# Editing a nanobody against an acyl carrier protein

A serine at the start of a helix, between an aspartate and a leucine, is the landmark of this site. In acyl carrier proteins it bears the phosphopantetheine arm that holds a growing fatty acid. Our target is one such protein, from Sphingomonadales, and the binder is a nanobody.

Target sequence: MGRLSEAEVEDTVRAVLRDVLAISEDRMAAFGDETELFGALPEFDSLAVAGVLTELEDRLGILIEDDEVDGDMLATFGALTRFAVARVGV

Starting nanobody: QVQLQESGGGLVQAGGSLRLSCAASGSDISKHLVGWYRQAPGKQREFVAISIGDLTGYAGSVKGRFTISRDNAKNTVYLQMNSLEPEDTAVYYCNVLLGVPLYWGQGTQVTVSA

Computed backbone of the complex, before any changes:
């Protein structure tokens, strides 16, 4: 049994965003650590956030508690990825 | 269990303004993602505005006319709607994200007459 690497978690986050927000693969490939999400992407509304978090729980096998969701984790692609990495573990 | 109660809807002439309120009970929503959605007759529910912390987002059709804000002491979120148009006529709903699940209010009717 292997733990997901940070690169594998990042790939999963990218895939979840692509699938839930219906963003093209070319747009998603351009996402980097500082790419803004919340407030910058009109697709990233409250329903989309709920869908993204649900898919992250399912695909990464993690549980996201209600006090863990904040504006900092939703602000950029990098921030969301770091949150996911932290929840998957070391 | 959080409960959300929208208020402030009504009938207004085009060009007018309304302020909607979304009062929460059962949970503190001050640090949580809150959104406004609307549904016109025969249409799908559509996004209007969201807020979490210092971050806000708006649908293109309302940007510059609508403003989401909070009064955390009252556990309440607002939607200030200016320069209203007949196309803004809808039932407006607020929601809050507590972890993964979304919780919805019952809605408040806004009607904008020509």
């Amino acid at each position: 049994m292997g733990r997901l690497s940070e690169a594998e978690v990042e790939d999963t986050v990218r895939a979840v965003l692509r699938d839930v927000l219906a963003i093209s693969e070319d747009r998603m490939a351009a996402f980097g650590d500082e790419t803004e999400l919340f407030g910058a992407l009109p697709e990233f509304d409250s329903l989309a956030v709920a869908g993204v978090l649900t898919e992250l729980e399912d695909r990464l096998g993690i549980l996201i508690e209600d006090d863990e969701v904040d504006g900092d984790m939703l602000a950029t692609f990098g921030a969301l990825t770091r949150f996911a990495v932290a929840r998957v573990g070391v | 269990q959080v409960q959300l109660q929208e208020s402030g809807g009504g009938l207004v002439q085009a060009g007018g303004s309304l302020r909607l309120s979304c009062a929460a009970s059962g949970s503190d929503i001050s640090k949580h993602l809150v959104g406004w959605y609307r549904q016109a007759p025969g249409k799908q529910r559509e996004f209007v505005a969201i807020s979490i912390g210092d971050l806000t987002g708006y649908a293109g059709s309302v940007k510059g006319r609508f403003t989401i804000s909070r009064d955390n002491a009252k556990n309440t979120v607002y939607l200030q709607m200016n320069s209203l148009e007949p196309e803004d006529t809808a039932v407006y709903y607020c929601n809050v994200l507590l972890g993964v699940p979304l919780y919805w209010g019952q809605g408040t009717q806004v009607t904008v007459s020509a």

The structures and every change in binding described here are computed, and none has been confirmed by measurement. Numbering runs sequentially along each chain, without an antibody numbering scheme.

The serine is target S46. Binder Y37 hydrogen-bonds to it and to neighboring D45, while binder N95 also bonds to S46. On one side, CDR2 gathers around target F38. On the other, CDR3 follows the target helix from L47 to E57, and CDR1 reaches toward an acidic loop at target D66. Each trial edits the best design so far, called the template, and is compared with it.

## Trial 1: L33F

L33F is predicted to be unfavorable for binding. Binder L33, in CDR1, nestles against target F38, S46 and V49, and with phenylalanine there the complex has no reliable placement. The rigid ring may be too bulky for this central spot. The leucine stays.

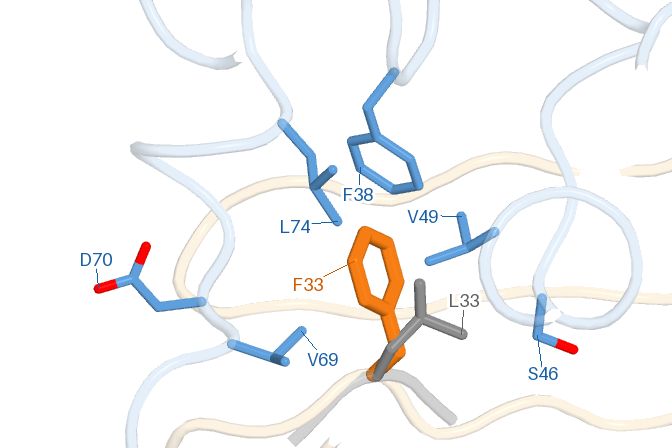
L33F near target F38, S46 and V49, with the old side chain in gray, the new one in orange and target residues in blue. These views use one predicted model apiece and draw its polar contacts as dashes; the text counts only contacts that most of the models share.

## Trial 2: I52M/L55W

Were the binder to take on I52M/L55W, the expected result would be a loss of binding. Both CDR2 residues lie against target F38 and G71, with I52 also reaching D70 and L74, and L55 reaching A75. The variant's position is uncertain. Longer or bulkier side chains could crowd this surface, but neither edit can be singled out, and both are dropped.

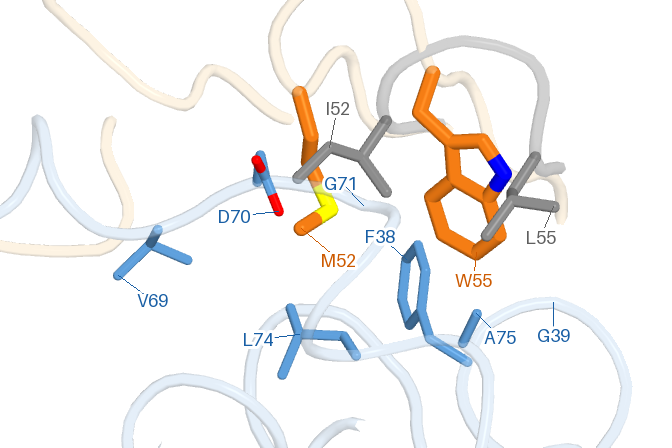
I52M/L55W beside target F38, D70, G71, L74 and A75.

## Trial 3: H32N/L33M/I50W/L98Y

After H32N/L33M/I50W/L98Y, predicted binding is worse than the template's. Binder H32 and, lightly, L98 meet target D66, while L33 and I50 share target F38 and S46. No dependable arrangement emerges for the variant. Tryptophan is a big addition so near the center, though any of the edits could be responsible. The template stands.

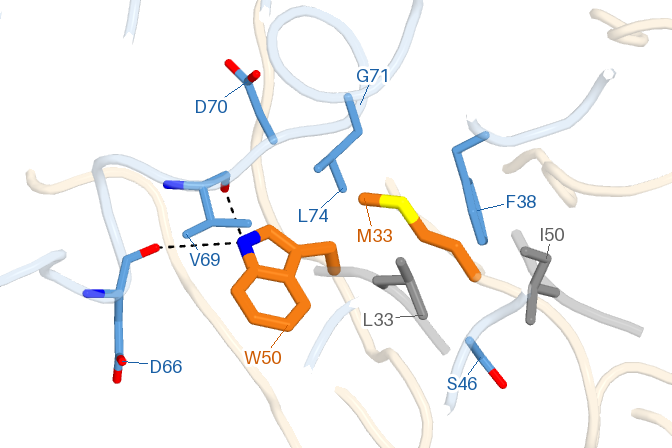
The L33M and I50W edits near target F38, S46 and V69.

## Trial 4: L98I/V100T

Following L98I/V100T, the modelled complex shows improved binding. In CDR3, L98 only grazes target D66, whereas I98 rests against it. T100 keeps the valine's contact with target E57 and trades T54 for L53. Elsewhere, binder L55 loses target A75.

Threonine has valine's shape with a hydroxyl in place of a methyl, which may suit a surface that mixes leucine and glutamate. The edits share the credit, and both enter the template.

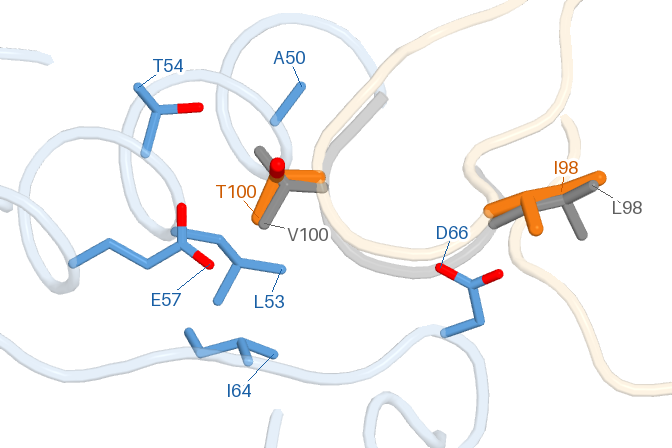
L98I/V100T among target L53, T54, E57 and D66.

## Trial 5: L55M

L55M is computed to be favorable for binding. This CDR2 position touches target F38 and G71 both before and after, so the contacts alone do not explain the gain. Flexible methionine may simply settle more comfortably beside the ring. M55 is carried forward.

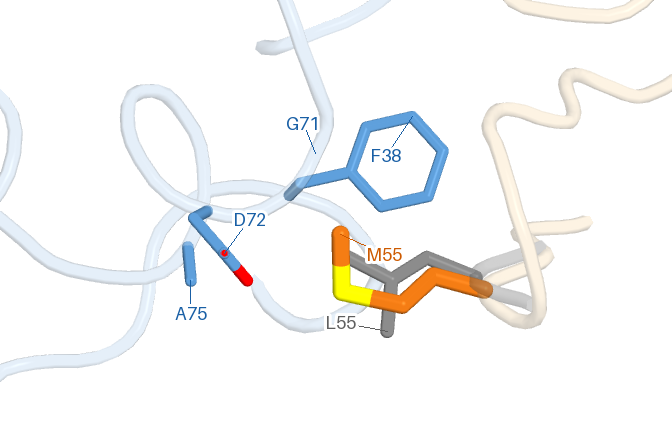
L55M beside target F38, G71 and A75.

## Trial 6: L33I

With L33I, the expected result is a large loss of binding. Leucine's fit against target F38, S46 and V49 gives way to a complex that cannot be placed with confidence. Isoleucine is the same size but branches closer to the backbone. Together with L33F, this suggests that shape matters here as well as hydrophobicity. L33 remains.

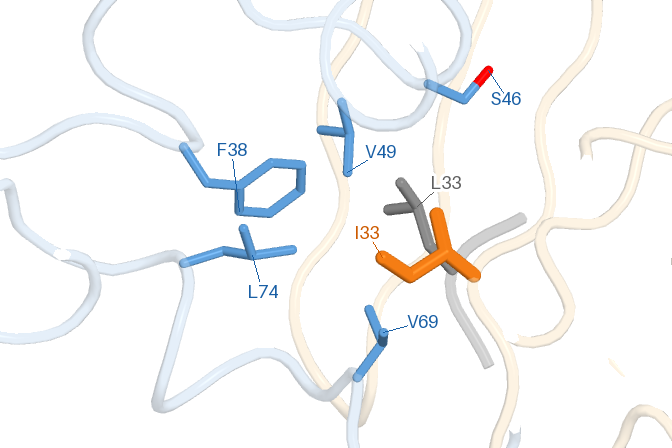
L33I near target F38, S46 and V49.

## Trial 7: G57D

Predicted binding after G57D is better than the template's. Binder G57, just past the CDR2 tip, merely brushes target F38 and G39, while aspartate makes firmer contact with G39. The target is already acidic, so the benefit more likely comes from filling space or steadying the backbone than from the charge. D57 joins the template.

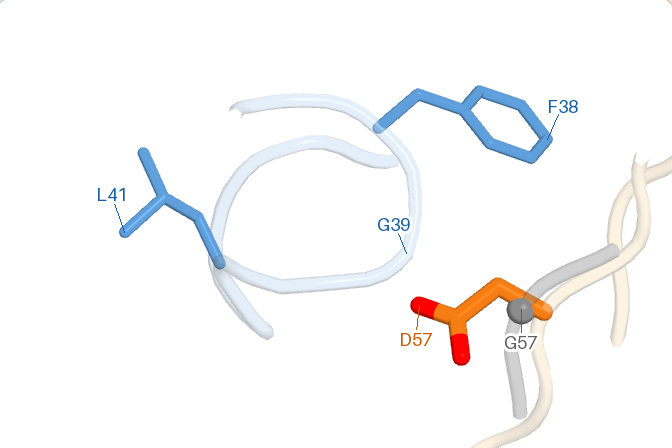
G57D next to target F38, G39 and L41.

## Trial 8: L33V/L97Q

Following L33V/L97Q, the modelled complex shows severely impaired binding. In the template, binder L33 meets target S46 and V49, and L97 in CDR3 covers target A50. The variant has no trustworthy binding position. Shortening one leucine and making the other polar plausibly strips hydrophobic cover from the helix, though their shares are unknown. Both leucines stay.

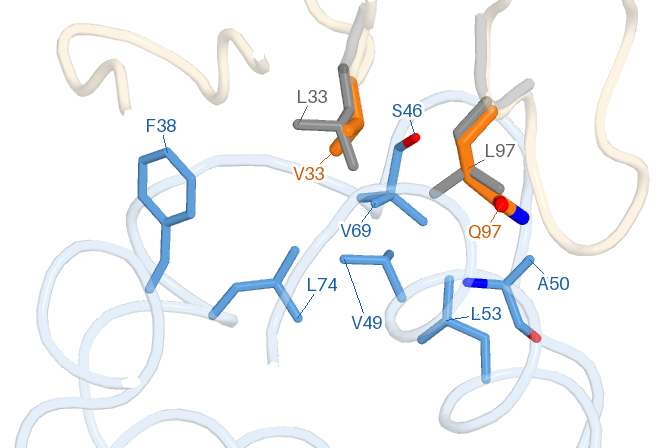
L33V/L97Q along target S46, V49, A50 and L53.

## Trial 9: I50Y/T56I/T100K/L102D

I50Y/T56I/T100K/L102D is predicted to be strongly unfavorable for binding. Binder I50 lies on target F38 and D45, and T56 skims F38. T100 sits among target L53, E57 and I64, while L102 covers S46, L47 and A50.

The new contacts cannot be read reliably. Putting aspartate on a largely nonpolar helix face looks costly, but that is only one candidate cause. None of the edits is kept.

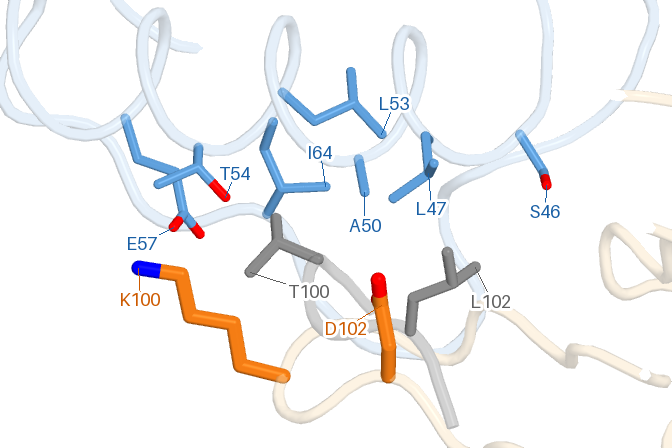
T100K and L102D, laid onto the template's pose, near target L47, A50, L53 and E57.

## Trial 10: I52V

Were the binder to adopt I52V, a loss of binding would be expected. Valine reaches the same target residues as isoleucine: F38, D70 and G71. It is one carbon shorter, so it probably fills the space between them less fully. The template keeps I52.

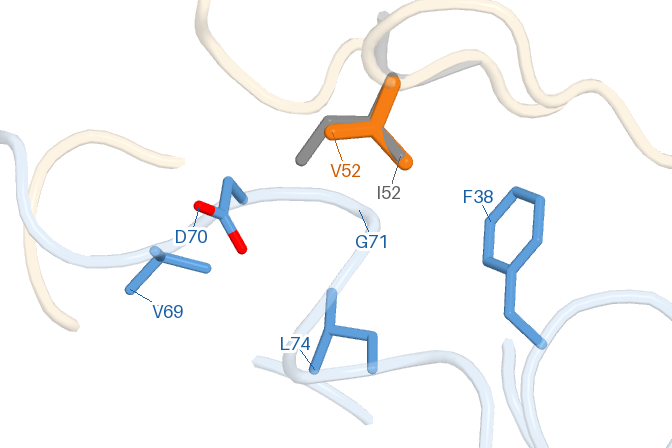
I52V beside target F38, D70 and G71.

## Trial 11: D57K

After D57K, computed binding is on par with the template's. Binder D57 touches target G39, whereas lysine lies along target F38 and hydrogen-bonds to the backbone of F38, L41 and F44. Backbone carbonyls are natural partners for its amino group, but the cost of pinning down and desolvating a long, charged side chain may cancel the gain. D57 stays.

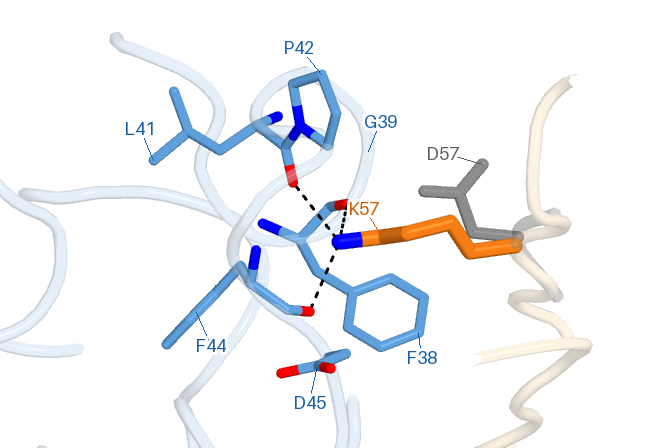
D57K at the target loop containing F38, L41 and F44.

## Trial 12: T100L

Following T100L, the modelled complex shows greatly impaired binding. Leucine keeps target L53 and E57 and picks up T54, but loses the threonine's contact with I64. Binder G99 even gains a backbone hydrogen bond to target D66, so the contacts hardly account for so large a drop. The site may prefer a smaller, partly polar residue. T100 is retained.

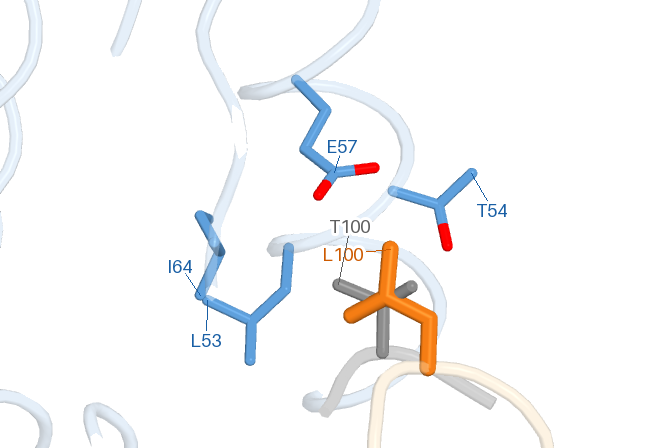
T100L among target L53, T54, E57 and I64.

## Trial 13: L33V/N95Q

L33V/N95Q is predicted to be highly unfavorable for binding. Both edits border target S46, which binder L33 touches and N95, at the base of CDR3, hydrogen-bonds to. The variant's placement is unresolved. Glutamine could overshoot the serine, but L33V also featured in an earlier large loss, so N95Q cannot be judged separately. Neither is adopted.

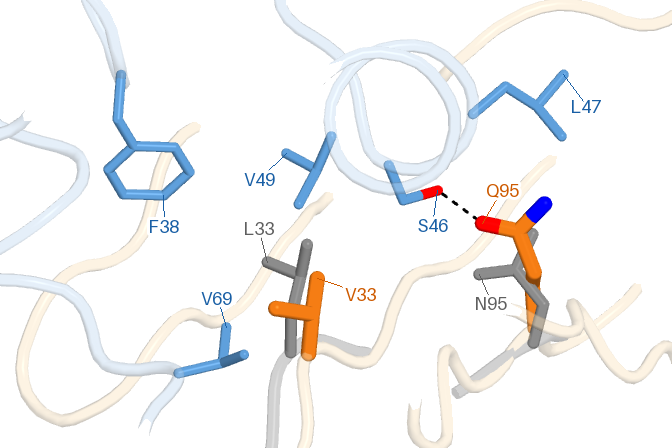
L33V/N95Q around target S46, L47 and V49.

## Trial 14: I52L/G99R

With I52L/G99R, the expected result is a steep loss of binding. Binder I52 fits against target F38, D70 and G71, while G99 lightly skirts target L53, I64, E65, D66 and V69. The variant yields no dependable structure of the complex. Arginine might seem suited to the nearby acids, but it may lack room, and the altered branching at binder position 52 could also hurt. The template is unchanged.

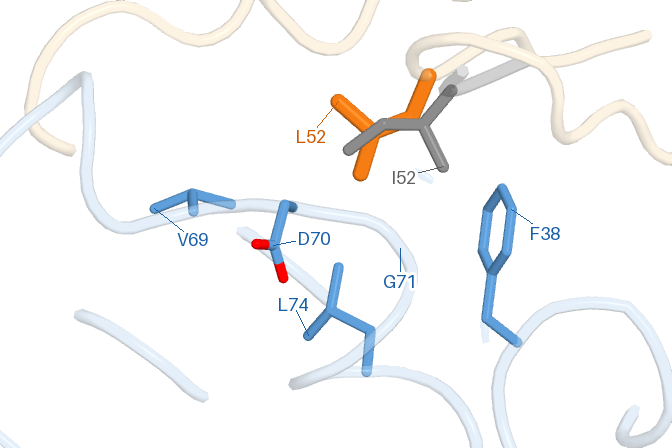
The I52L edit beside target F38, D70 and G71.

## Trial 15: H32R/M55K/D57K/P101R

Predicted binding after H32R/M55K/D57K/P101R is better than the template's. Where binder H32 just grazes target D66, arginine hydrogen-bonds to that residue's backbone and forms a salt bridge with D67. K55 keeps target F38 but gives up methionine's contacts with G71 and A75. K57 again leaves target G39 for F38 and the backbone of F38, L41 and F44. Binder position 101 has no steady contact before or after.

Binder Y37 and N95 lose their hydrogen bonds to the side chain of target S46, though Y37 now leans against it. Added positive charge plausibly complements this acidic target. D57K was neutral alone, which points to the other edits or the combination. All are carried forward.

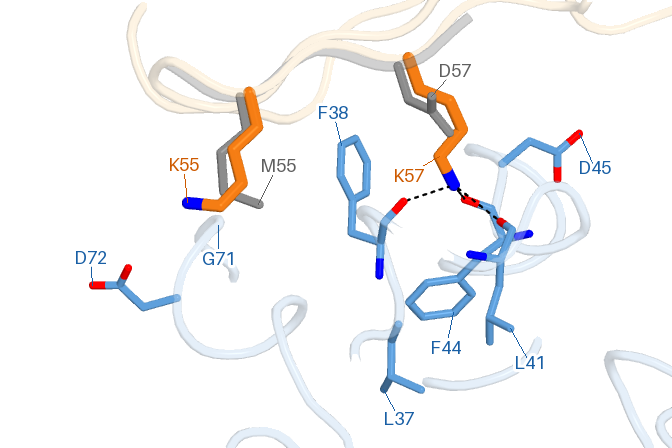
The M55K and D57K edits near target F38, L41, F44 and G71.

## Trial 16: G99E

Following G99E, the modelled complex shows sharply impaired binding. Binder G99 makes a backbone-to-backbone hydrogen bond with target D66, and glutamate replaces this with simple contact. Binder R32 swaps its bond to the D66 backbone for a salt bridge with that residue, Y37 regains its bond to target S46, and K57 loses its bond to the target F38 backbone.

Charge repulsion may contribute. Since arginine here was also part of a large loss, limited room or a need for glycine's flexibility is the broader explanation. G99 stays.

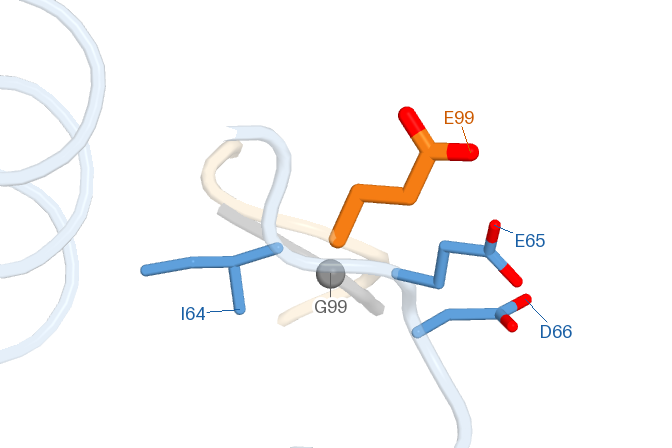
G99E beside target I64, E65 and D66.

## The resulting design

The best design is the template from trial 15, carrying H32R/L55K/G57K/L98I/V100T/P101R relative to the start. It is predicted to bind far better than the starting nanobody, with a confidently modelled interface.

Final sequence: QVQLQESGGGLVQAGGSLRLSCAASGSDISKRLVGWYRQAPGKQREFVAISIGDKTKYAGSVKGRFTISRDNAKNTVYLQMNSLEPEDTAVYYCNVLIGTRLYWGQGTQVTVSA

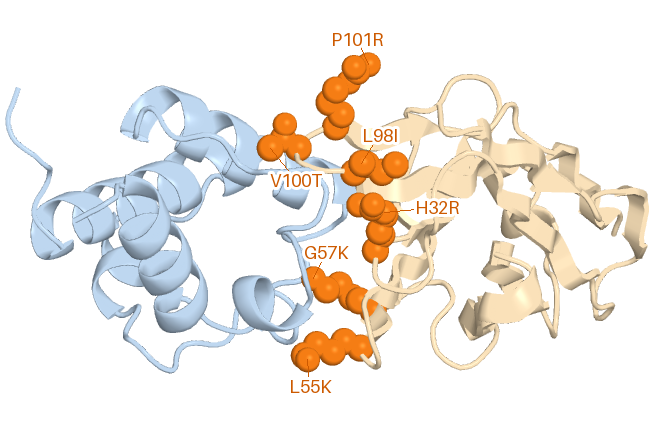
The whole final complex, with the target in pale blue, the binder in pale orange and side chains that differ from the start as orange spheres.

## What this target wants

At the center, the predictions favor a closely fitted, mostly nonpolar surface. Binder L33 and I52 flank target F38, and every variant that changes either fares worse, even the lone edits L33I and I52V. Binder I50, L97 and L102 extend that surface, though they are only tested alongside other edits. Untested Y37, F47 and W104 hold the stretch from target D45 to L47.

Along CDR3, the predictions favor compact residues: glycine at 99, where the backbone can pair with target D66, and threonine at 100, introduced together with isoleucine at 98.

Around the rim, they favor positive charge, tested as a group: binder R32 by target D66 and D67, K55 and K57 by the F38 loop, and R101 without a steady partner. They argue against bulk or altered branching in the core, leucine at binder position 100 and glutamate at 99. Extra hydrogen bonds alone do not guarantee better predicted binding.